# A nanobody against a STAS domain-containing protein

The starting design is a 117-residue nanobody that sits across a helix and a nearby strand of its target, a STAS domain-containing protein from Streptosporangiaceae. All structures and binding effects here are computed predictions, not measurements.

Target sequence: MRATVRRRRITACADPQGFCIEGDLDRISLPALTLALASMSNSADIHVDLSGLVFIDVGGLRALVTAAARLEGDHSLILRSAPPQTRRLLDLTGWCSAPGLTLGG

Starting nanobody: QLQLVESGGGLVQAGGSLRLSCTASGSADVMGWFRQGPGKEREFVAVIRLKDGGTYYVDSVKGRFTISRDNAKNTLYLQMNSLKSEDTAVYYCAALKEDDGGFYEYWGKGTRVTVSS

Residues are numbered sequentially along each chain, not by an antibody scheme. The binder's Val30, Phe34, Phe44, Val47, Leu96 and Trp107 cover the target helix from Pro31 to Ser39, while its Arg49 and Tyr56 make hydrogen bonds around the helix's end. Binder Gly101 and Phe103 pair with the backbone of the target strand from Ile10 to Ala12. Each variant is made from, and compared with, the best design so far, called the reference.

## The helix face and the neighboring strand

Does predicted binding go up, go down or stay flat with Leu96Val?

Result: Down, by a large margin. Binder Leu96 rests on target Leu35 and Ala36, and with valine the nanobody cannot be placed reliably. The shorter side chain may fail to reach the helix. Leucine stays.

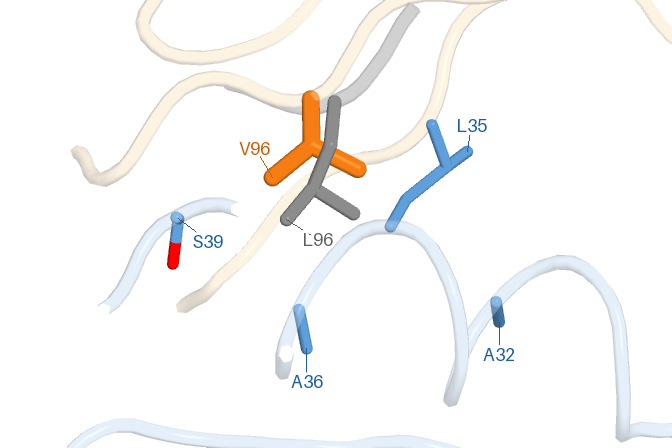
Leu96Val beside target Ala32, Leu35, Ala36 and Ser39, with the old side chain gray, the new one orange and target residues blue. In every panel, a dashed line is a polar contact in that particular model; the text counts only contacts that most of the models share.

What is the expected effect of Gly101Gln on binding?

Result: It is expected to diminish binding. Binder Gly101 makes a backbone hydrogen bond with target Ala12, whereas glutamine loses it and only grazes target Arg8 and Thr11. Glycine's flexibility may be what lets the loop meet the strand, and it is retained.

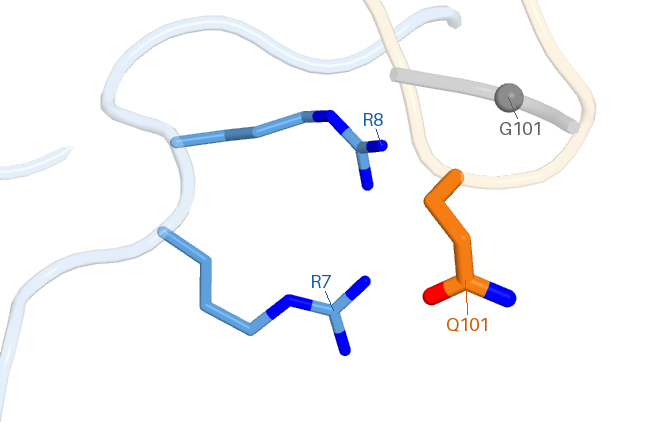
Gly101Gln with target Arg7 and Arg8.

Is the interaction likely to be reinforced by Arg49Leu?

Result: No, it is predicted to be severely undermined. Binder Arg49 hydrogen-bonds to the backbone of target Ala38 and Met40 and lies against Ser39. A leucine side chain cannot donate such bonds, which may explain why no dependable binding arrangement emerges. Arginine stays.

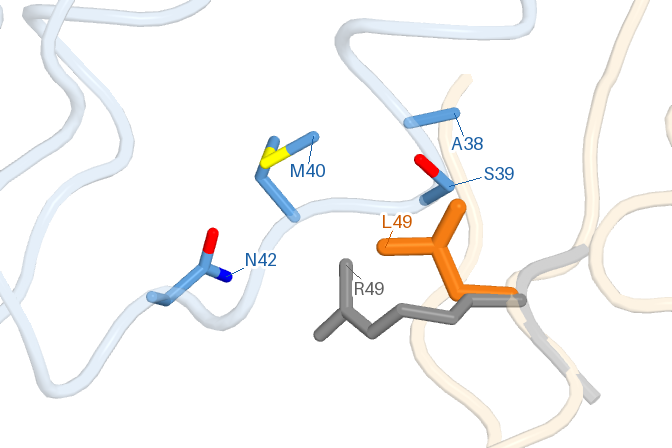
Arg49Leu laid onto the earlier design's pose, with target Ala38, Ser39, Met40 and Asn42.

Does Tyr56Leu strengthen binding?

Result: No, modelled binding gets much weaker, so tyrosine is kept. Binder Tyr56 contacts target Ala38 and Arg70 and hydrogen-bonds to Asn42; leucine keeps only Arg70. Binder Phe103 gains target Ala36 but loses its backbone bond to Ile10, and binder Glu105 loses its salt bridge to target Arg8, suggesting that the whole nanobody shifts.

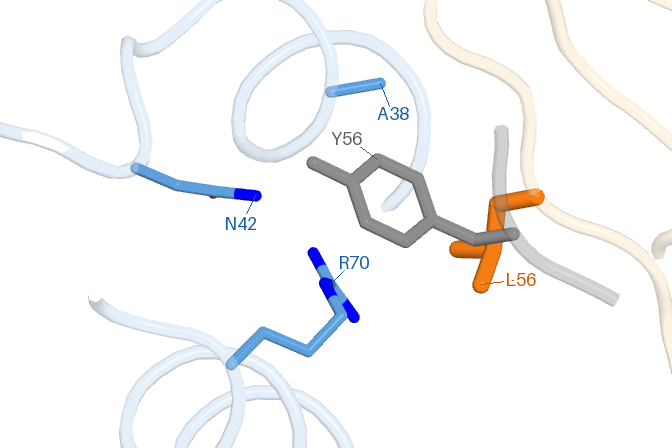
Tyr56Leu with target Ala38, Asn42 and Arg70.

Up, down or flat: where does Leu96Ile take predicted binding?

Result: Down, and the reference stands. Isoleucine still meets target Leu35 and Ala36, but binder Tyr56 loses target Ala38 and binder Phe103 loses target Phe19. Isoleucine and valine both branch next to the backbone, so that shape may seat poorly against this helix.

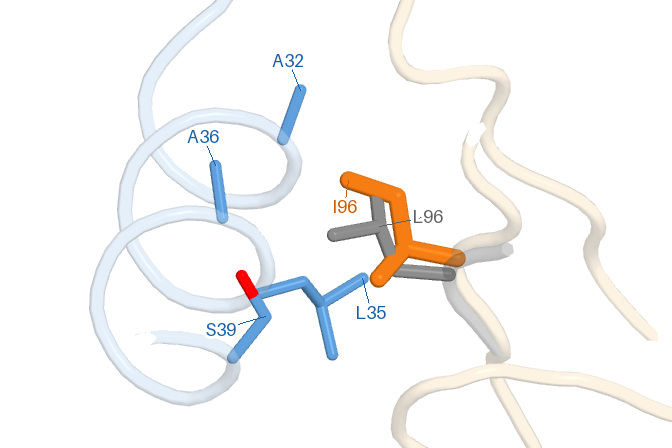
Leu96Ile with target Ala32, Leu35, Ala36 and Ser39.

What effect on binding should be expected from Tyr56Val?

Result: It is expected to diminish binding greatly and is set aside. Valine holds none of tyrosine's contacts with target Ala38, Asn42 and Arg70, and the salt bridge from binder Glu105 to target Arg8 again disappears. Both aliphatic replacements seem to lack the reach of the aromatic ring.

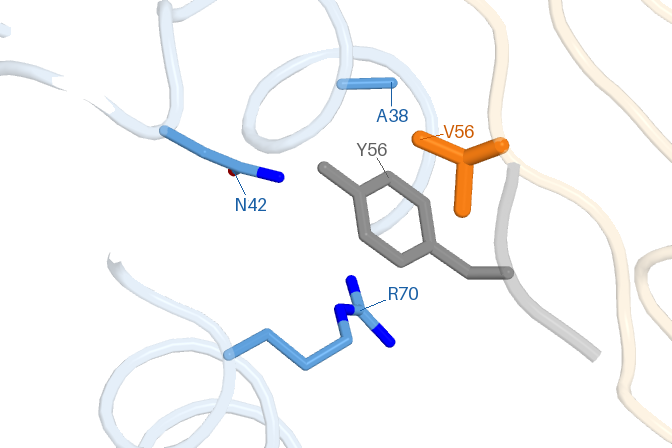
Tyr56Val with target Ala38, Asn42 and Arg70.

Is Val47Trp likely to reinforce the interaction?

Result: Yes, the prediction is a reinforced interaction, and this variant becomes the reference. Binder Val47 touches only target Ala38, while tryptophan also reaches Arg70. Its broad ring is a good surface for an arginine to lie against, which plausibly explains the gain. Meanwhile, binder Tyr56 trades target Ala38 and the Asn42 hydrogen bond for contact with Thr66, so that bond appears dispensable here.

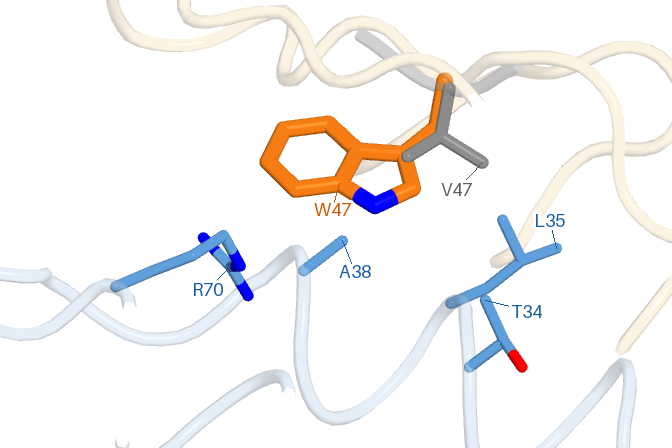
Val47Trp with target Thr34, Leu35, Ala38 and Arg70.

## The binder's long loop

Does Gly101Thr strengthen binding?

Result: No, computed binding gets weaker, and glycine stays. The backbone bond to target Ala12 goes, threonine finds no lasting contact, and binder Tyr56 loses target Thr66. Two different side chains now break the same bond, supporting the idea that the loop needs glycine's freedom.

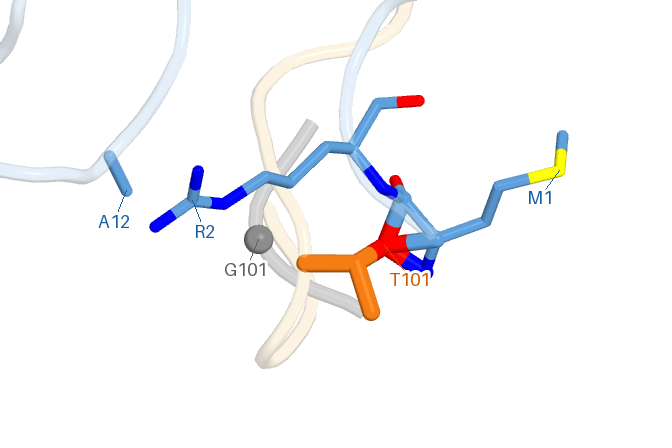
Gly101Thr with target Met1, Arg2 and Ala12.

Is predicted binding up, down or flat after Phe103Tyr?

Result: Down, so phenylalanine remains. In the reference, binder Phe103 nestles among target Ile10, Thr11, Ala12, Phe19, Ala36 and Met40. Tyrosine keeps the backbone bond to Ile10 but loses Phe19 and Ala36. Its hydroxyl is probably a poor match for this largely nonpolar pocket.

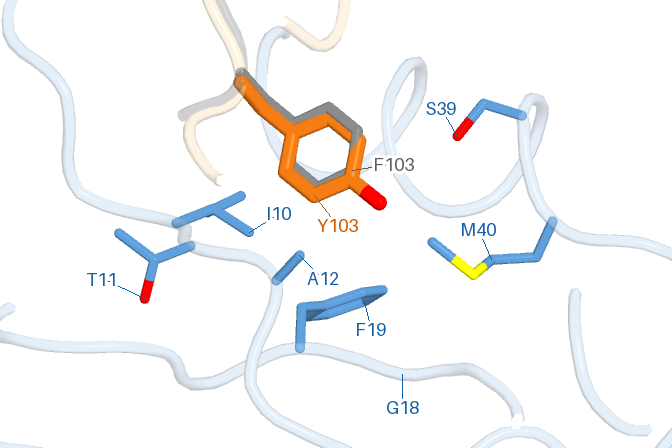
Phe103Tyr with target Ile10, Thr11, Ala12, Gly18, Phe19, Ser39 and Met40.

How is Phe103His expected to affect binding?

Result: It is expected to diminish binding sharply and is not kept. Histidine preserves the backbone bond to target Ile10 but none of the pocket packing, and binder Glu105 loses its salt bridge to target Arg8. A smaller, more polar ring apparently cannot fill the site.

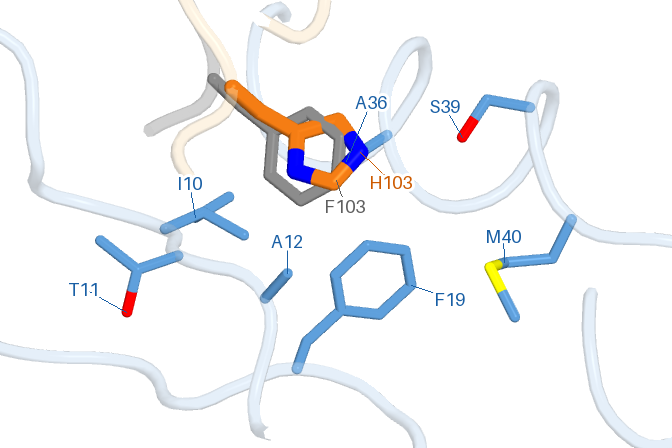
Phe103His with target Ile10, Thr11, Ala12, Phe19, Ala36, Ser39 and Met40.

Is the interaction likely to be reinforced by Glu105Leu?

Result: Yes, it is predicted to be reinforced, and Leu105 joins Trp47 in the reference. Binder Glu105 forms a salt bridge with target Arg8 and both touches Ala32 and hydrogen-bonds to its backbone. Leucine gives up the polar links and lies against target Pro31 and Ala32. Binder Val30 and Trp47 gain target Leu35, although binder Phe103 loses its backbone bond to target Ile10. Fuller nonpolar coverage of the helix seems to outweigh these losses.

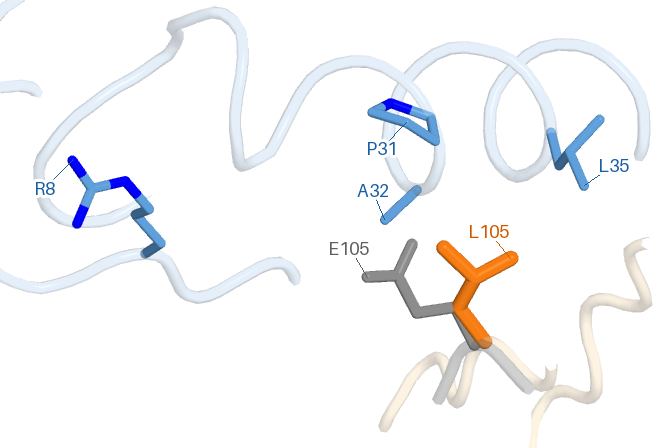
Glu105Leu with target Arg8, Pro31, Ala32 and Leu35.

## The helix end and the interface rim

Does Trp47Val strengthen binding now that Leu105 is present?

Result: No, predicted binding gets much weaker, so tryptophan stays. Valine keeps target Leu35 and Ala38 and adds Ser39, but loses Arg70. Binder Val30 and Glu41 also lose their packing against target Ala38 and Arg27, respectively. Binder Tyr56 and Phe103 gain hydrogen bonds to target Arg70 and Ile10, and binder Arg49 no longer sits near the like-charged Arg70, yet this does not compensate. The large ring's packing appears to matter more.

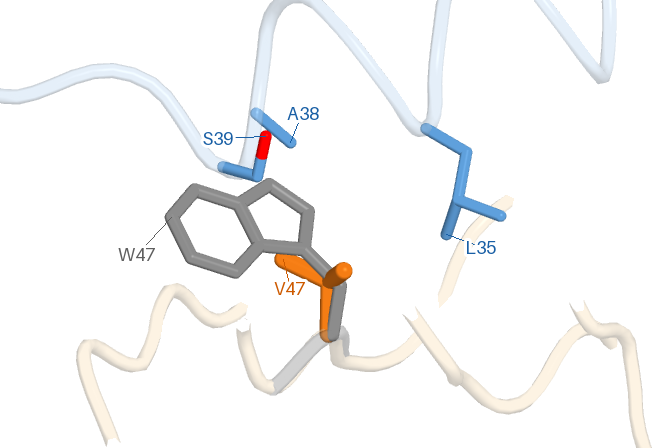
Trp47Val with the old binder laid onto the new pose, beside target Leu35, Ala38 and Ser39.

Up, down or flat: how does predicted binding respond to Leu50Val?

Result: Flat, and the reference is unchanged. Neither side chain at binder position 50 makes sustained contact with the target, so there is probably little to gain or lose.

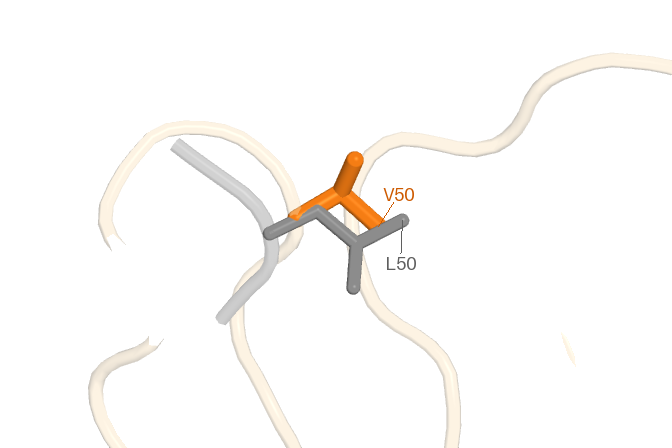
Leu50Val, with no target residue close enough to be drawn.

What is the expected effect of Glu98Gln?

Result: It is expected to have essentially no effect, and glutamate is retained. Binder Glu98 rests against target Ala12, which glutamine only brushes. The charge has no salt-bridge partner on the target, which may be why removing it matters little.

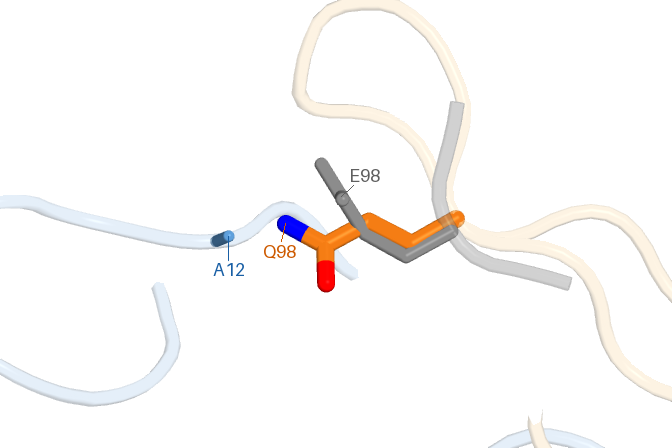
Glu98Gln with target Ala12.

Is Arg49Ala likely to reinforce the interaction?

Result: No, it is predicted to undermine it badly, and arginine stays. In the reference, binder Arg49 bonds to the backbone of target Ala38 and contacts Ser39, while lying near the positive Arg70. Alanine removes that possible repulsion but only skims Ala38. The hydrogen bond and packing seem worth more than the charge penalty.

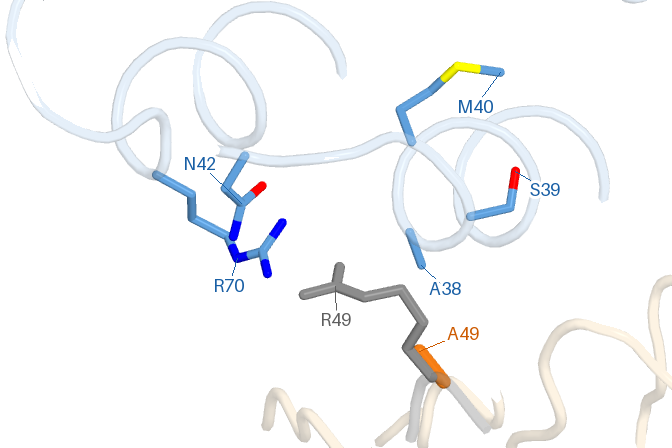
Arg49Ala with target Ala38, Ser39, Met40, Asn42 and Arg70.

Does Arg49Thr strengthen binding?

Result: No, modelled binding gets far weaker, and the mutation is dropped. The complex is too uncertain for new contacts to be read. Threonine can donate a hydrogen bond but is probably too short to replace arginine at target Ala38, near the helix end where exposed backbone carbonyls suit a long, positive donor.

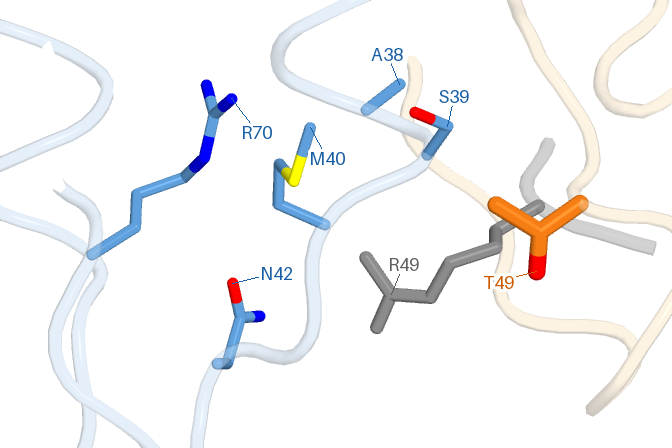
Arg49Thr with target Ala38, Ser39, Met40, Asn42 and Arg70.

## The whole interface

The best design is Val47Trp/Glu105Leu. It is predicted to bind better than the starting nanobody, and its interface is modelled with confidence.

Final sequence: QLQLVESGGGLVQAGGSLRLSCTASGSADVMGWFRQGPGKEREFVAWIRLKDGGTYYVDSVKGRFTISRDNAKNTLYLQMNSLKSEDTAVYYCAALKEDDGGFYLYWGKGTRVTVSS

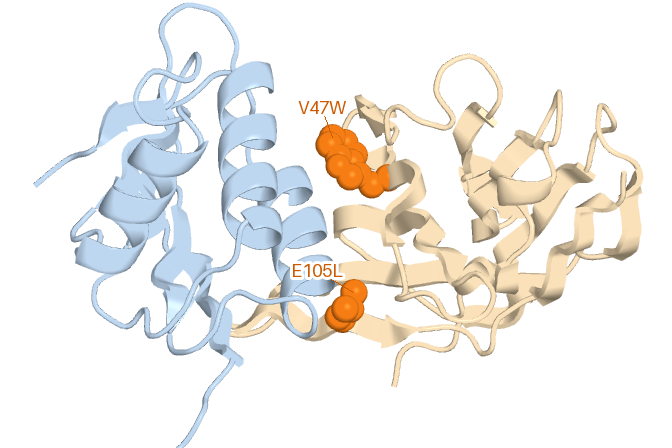
The final complex, with the target pale blue, the binder pale orange and the Val47Trp/Glu105Leu side chains as orange spheres.

Against this target, the predictions favor broad nonpolar coverage of the helix. On the binder, that means leucine at 96 against target Leu35 and Ala36, leucine at 105 against target Pro31 and Ala32, and large aromatics, Trp47 and Tyr56, reaching target Arg70. They also favor binder Arg49 as a long hydrogen-bond donor at the helix end, Gly101 for backbone pairing with the strand, and Phe103 in the nonpolar pocket between strand and helix.

The predictions argue against smaller side chains at binder positions 47, 49 and 56, branching next to the backbone at 96, a side chain at 101 and polar rings at 103. Positions 50 and 98 tolerate the conservative mutations tried. A salt bridge need not be preserved for its own sake: at position 105, nonpolar packing is predicted to serve better.